The target is a putative zinc ribbon domain-containing protein from bacteria.

Target sequence: MSEHICQSCGMPMDSEDFGTDADGAKNKEYCHYCFKKGKFTEDVSLEAFIEQSLPFFLKEAKTTEEEARKQLQQFFPMLRRWKKKI

Starting nanobody, numbered sequentially along the chain: QVQLQESGGGLVQAGGSLTLSCAVSGLIVMISGNGWFRQAPGKEREFVAAIRWSEDSTYYTDSVKGRFTISRDNAKNTVFLQMNSLKPEDTAVYYCAALLYNPSRTPTKQEHYQYWGQGTQVTVSS

All structures here were modelled, and the effects on binding are computed estimates that no experiment has checked.

The first variant, R105G, came out far behind the starting design in the prediction. R105, in the nanobody's CDR3, had formed salt bridges with the target's loop residues E3 and D14 while lying against P12. Arginine suits such a site, with a charged tip for the acids and a hydrocarbon stem for the proline. Glycine offers neither and loosens the backbone, which probably explains why no reliable binding pose emerged.

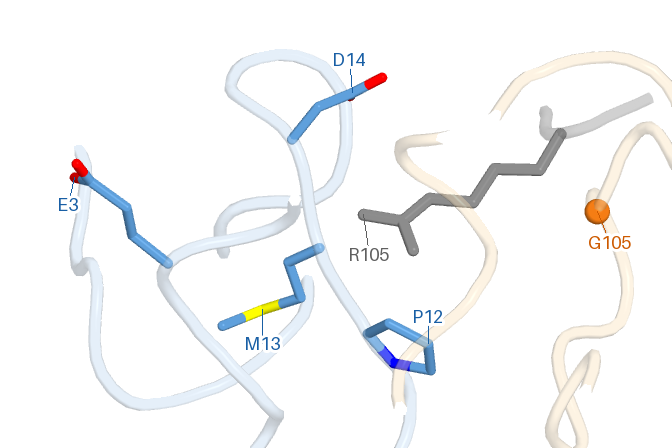
R105G near the target's E3, P12 and D14, with the old side chain in gray, the new one in orange and target residues in blue. Each close-up shows one of several predicted models, with close polar atoms joined by dashes; the discussion ignores those that don't recur across predictions.

V29H/S54K was a much poorer predicted binder than the parent, the best design up to that point. V29 in CDR1 had nestled among the target's helical residues F57, A68, Q71 and L72, with its backbone hydrogen-bonded to Q71. S54 in CDR2 had rested against the target's E60. The variant could not be placed with confidence. Histidine may be too large and polar for the valine's mostly hydrophobic site, but the lysine could also have been responsible.

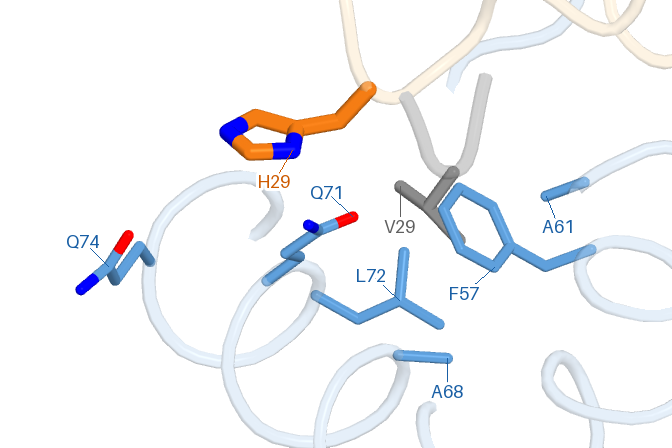
V29H with the target's F57, A68, Q71 and L72.

With L100I/S104A, both in CDR3, the modelled interface deteriorated. Isoleucine lay against the target's P12 as leucine had, and the nanobody's Q114 gained a contact there too. Alanine, however, lacks the hydroxyl through which S104 had hydrogen-bonded to the target's D17, and it only grazed that residue. The lost bond is one plausible cost, though a branch closer to the backbone at position 100 may also have mattered.

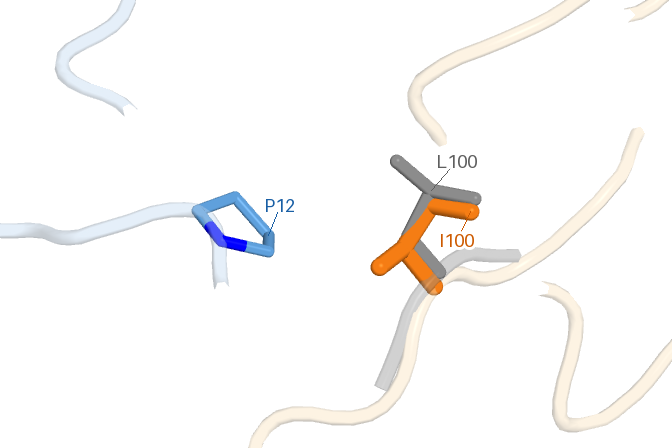
L100I beside the target's P12.

G26A/S54T scored far below the parent. The backbone of G26 in CDR1 had hydrogen-bonded to the target's Q71, and S54 had touched the target's E60. Each mutation adds only a methyl group, yet the model found no convincing pose. Glycine can adopt backbone angles that alanine disfavors, and threonine needs more room than serine, so either could have disturbed its loop.

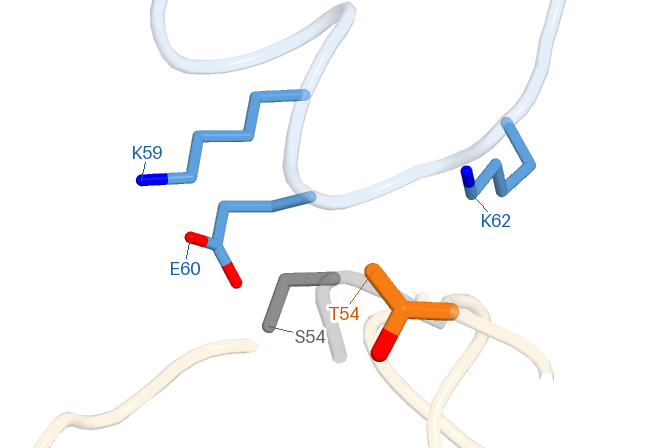
S54T laid onto the parent's pose, near the target's K59, E60 and K62.

E55D came out ahead in the prediction and became the new parent. This CDR2 mutation shortened the side chain while keeping its charge, and neither residue made a steady contact with the target. Elsewhere, the nanobody's Q114 settled against the target's P12, while its W53 and R72 lost their packing on the target's K62. These contacts do not readily explain the gain, which may have been an indirect effect of loop shape.

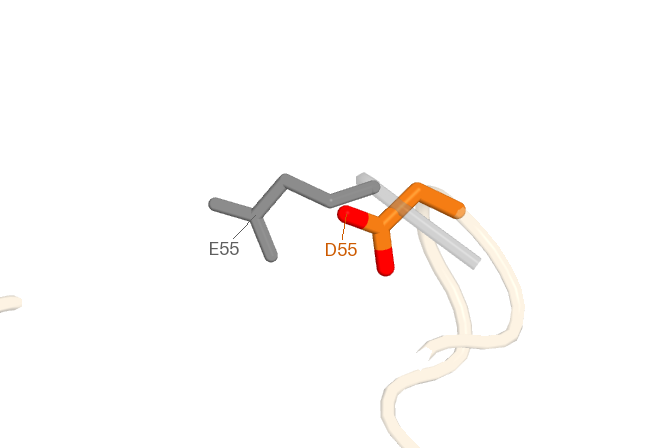
E55D, with no target residue close enough to be drawn.

The CDR1 pair L27W/I28V fell far behind the parent in the prediction. L27 had lain against the target's Q71 and F75, and tryptophan kept those contacts while reaching Q74 and M78 as well. V28 retained the backbone hydrogen bond that I28 had made to the target's Q71. No lost contact accounts for the result, and touching more of the target was no guarantee of a better predicted fit.

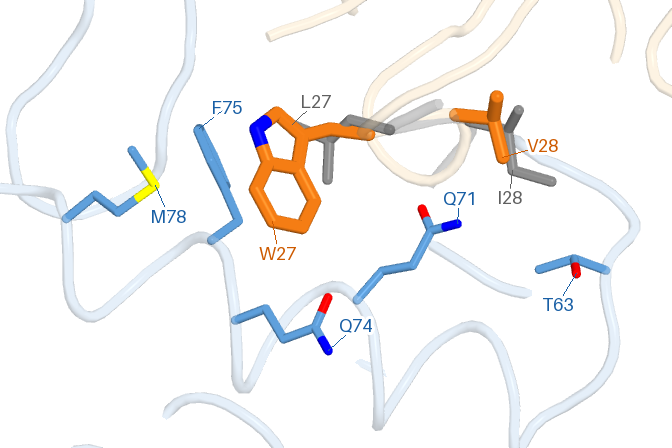
L27W/I28V with the target's Q71, Q74, F75 and M78.

For L27A/S104Y, the modelled interface deteriorated sharply. No dependable pose remained. Alanine removed most of the side chain that had covered the target's Q71 and F75. Tyrosine put a bulky ring where S104, in this parent, had only brushed the target's E16 and D17. Lost hydrophobic packing in CDR1 and crowding in CDR3 are both reasonable explanations, and this variant could not separate them.

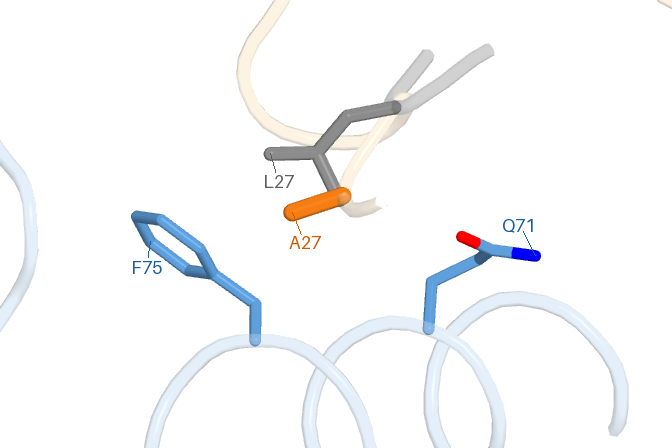
L27A beside the target's Q71 and F75.

M30E made a far poorer predicted binder. M30 in CDR1 had fitted against the target's G10, F57 and F75, a site well suited to a flexible, nonpolar side chain. With glutamate, the nanobody took a different pose in which residue 30 merely skimmed the target's A61 and K62. Burying a charge between phenylalanines is costly, and since this mutation came alone, it suggests that the methionine helped anchor the pose.

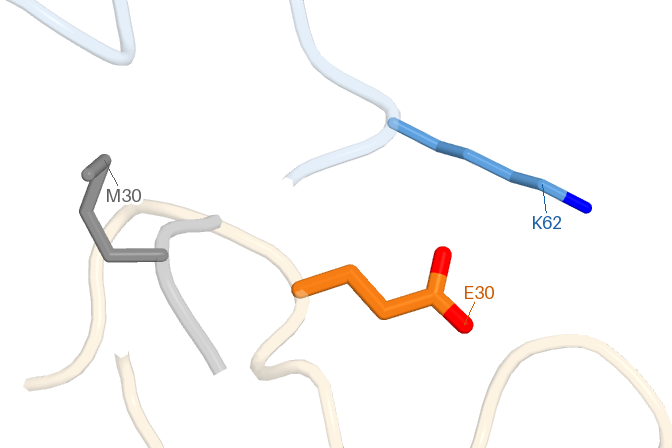
M30E near the target's K62, with the parent laid onto the variant's pose.

S104R/Q114N scored above the parent and replaced it, carrying E55D along. Where serine had made only glancing contact, R104 formed salt bridges with the target's D14, E16 and D17 and packed against E16. A long, positive side chain is a natural match for this acidic cluster, although the nanobody's R105 gave up its own bridge to D14. Also in CDR3, N114 kept the glutamine's contact with the target's P12 and added a hydrogen bond to E3. Either mutation, or both, could have supplied the gain.

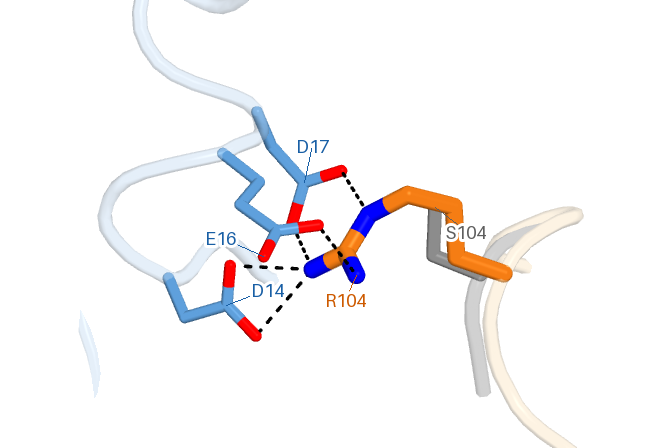
S104R with the target's D14, E16 and D17.

M30S/W53I came out well behind in the prediction, by a large margin. Serine kept a contact with the target's F57 but left G10 and F75, instead touching Q71 and hydrogen-bonding to T63. In CDR2, W53 had packed on the target's A61, whereas I53 lay against K62. The pose shifted, bringing the nanobody's S32 against the target's E60 but separating V29 from the target's L72. The hydrogen bonds from G26 to the target's Q71 and from R72 to the target's A61 backbone were also lost. Given the M30E result, losing the methionine was the likelier cause.

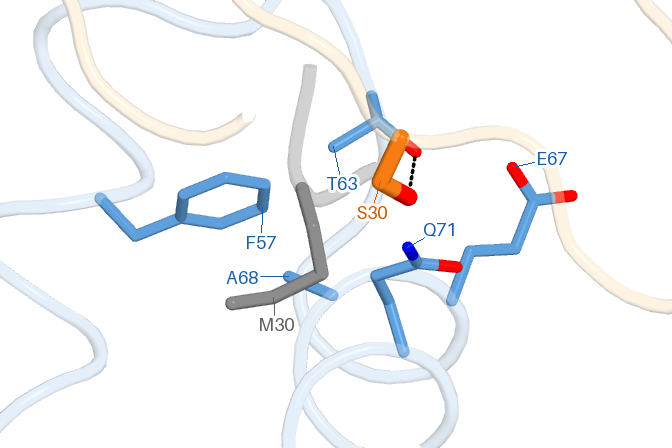
M30S near the target's F57, T63 and Q71, with the parent laid onto the variant's pose.

V29P/R104H scored far below the parent. The model gave no trustworthy pose for it. Proline lacks a backbone NH and constrains the chain, a likely problem where V29 had both bonded to the target's Q71 through its backbone and filled the space by F57, A68 and L72. Histidine is shorter than arginine and mostly uncharged, so it would hardly reproduce the salt bridges to the target's D14, E16 and D17. The share of each mutation is unknown.

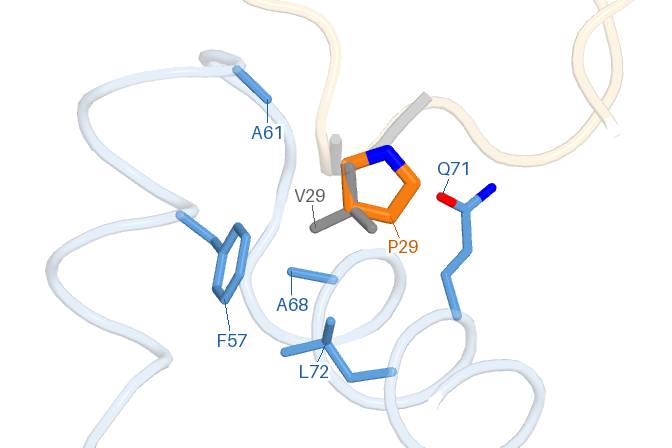
V29P laid onto the parent's pose, among the target's F57, A68, Q71 and L72.

Q110E finished about level with the parent in the prediction and was not kept. Neither glutamine nor glutamate at this CDR3 position held a steady contact with the target, so the added charge apparently had little to act on.

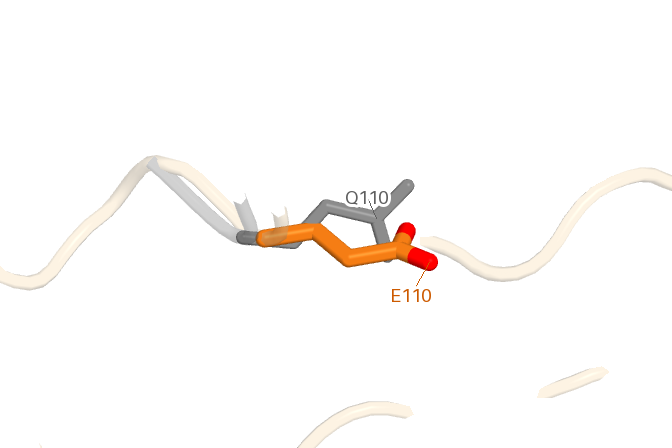
Q110E, with no target residue near enough to be shown.

R104N left the predicted binding essentially unchanged, and the parent kept its arginine. Asparagine replaced the salt bridges to the target's D14, E16 and D17 with a hydrogen bond to D17, while the nanobody's R105 recovered its bridge to D14. That compensation may explain the tie. A positive charge at 104 was therefore not essential in the model, and the earlier gain from S104R/Q114N cannot simply be credited to the new salt bridges.

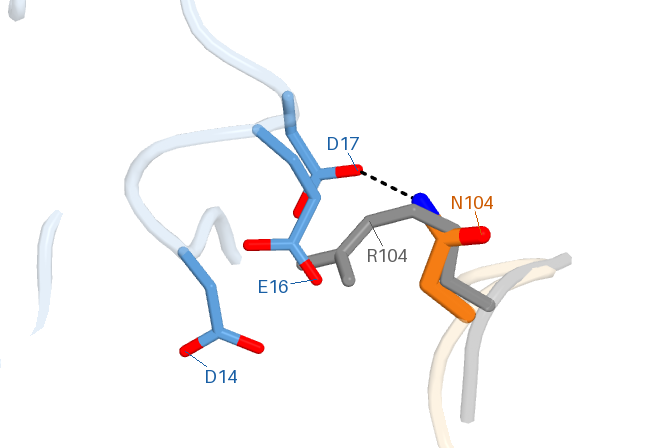
R104N with the target's D14, E16 and D17.

With N102H, the modelled interface deteriorated greatly. N102 in CDR3 had packed on the target's M11 and hydrogen-bonded to both D17 and the backbone of P12. Histidine touched all of these residues and kept the bond to D17, but lost the one to the P12 backbone. Asparagine's compact amide can donate hydrogen bonds in different directions, a geometry that the larger ring probably could not match.

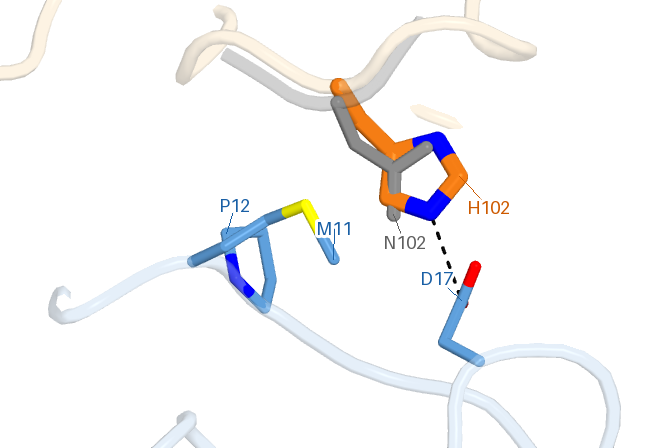
N102H with the target's M11, P12 and D17.

L27H/I28N was a much poorer predicted binder than the parent. It made neighboring hydrophobic CDR1 residues polar, and no well-defined pose was found. L27 had packed on the target's Q71 and F75, while I28 had bonded to Q71 through its backbone. Every replacement of L27 had come in a variant that fared badly, which hints that leucine suits the spot, but each was paired with another mutation.

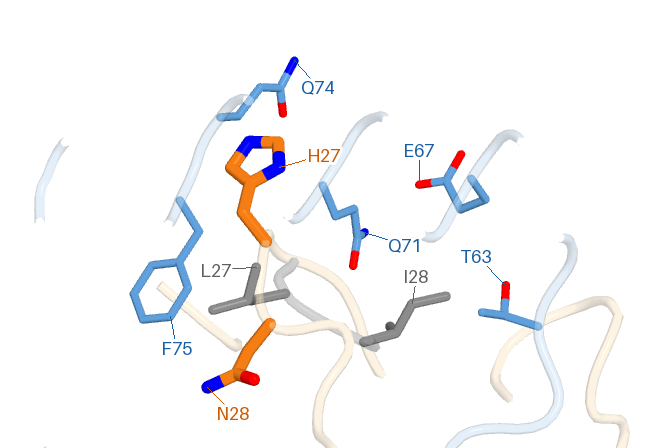
L27H/I28N laid onto the parent's pose, near the target's Q71, Q74 and F75.

I28T/W53I came out ahead in the prediction and was carried forward. Threonine kept isoleucine's branched shape and its backbone bond to the target's Q71, and its hydroxyl allowed a further hydrogen bond to that residue. I53 retained the tryptophan's packing on the target's A61, and added both packing and a backbone hydrogen bond with K62. The framework residue N74 also met the target's K62, while the bonds from G26 to the target's Q71 and from R72 to its A61 were lost. Neither mutation was tested alone, but W53I was evidently tolerated here, supporting the inference that M30S had driven the earlier decline.

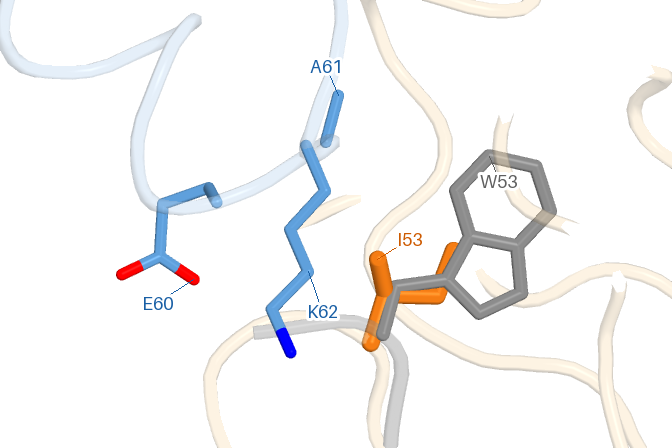
W53I with the target's E60, A61 and K62.

The best design overall combined I28T/W53I/E55D/S104R/Q114N. It was a far better predicted binder than the starting nanobody, with a confidently modelled interface.

Final sequence: QVQLQESGGGLVQAGGSLTLSCAVSGLTVMISGNGWFRQAPGKEREFVAAIRISDDSTYYTDSVKGRFTISRDNAKNTVFLQMNSLKPEDTAVYYCAALLYNPRRTPTKQEHYNYWGQGTQVTVSS

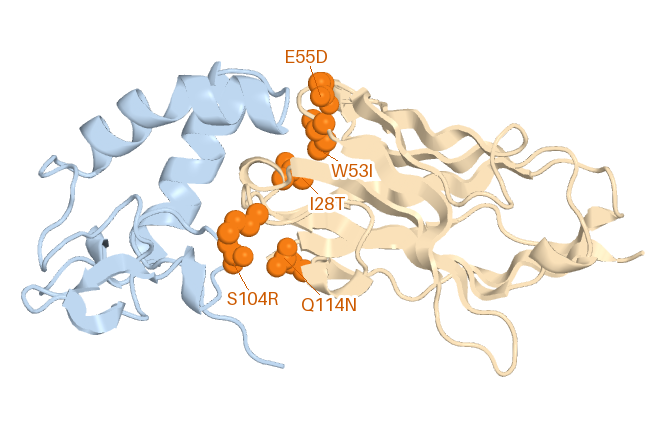
The whole final complex, with the target in pale blue, the nanobody in pale orange and the side chains that differ from the start as orange spheres.

Against the target's helical patch of F57, A68, L72 and F75, the predictions favor moderately sized hydrophobic side chains in CDR1: M30 most clearly, with L27 and V29 supported by paired mutations. The neighboring Q71 of the target takes hydrogen bonds from the backbone of this loop and from T28. Around the target's E60, A61 and K62, the favored design uses a compact I53, a small S54, an acidic D56 that forms a salt bridge with K62, and the framework's N74. D55 is preferred despite making no steady contact.

At the target's acidic region around P12, the predictions favor a small amide at nanobody position 102, arginine at 105, and either arginine or asparagine at 104, with N114 bonding to the target's E3. L100, Y101 and P103 complete the packing on the target's P12, F56 and Y33, respectively, although the latter two nanobody positions were never varied. The predictions argue against a charged or small polar residue at 30, histidine at 102 and loss of the side chain at 105. More tentatively, they also discourage bulky rings or proline at 27 and 29.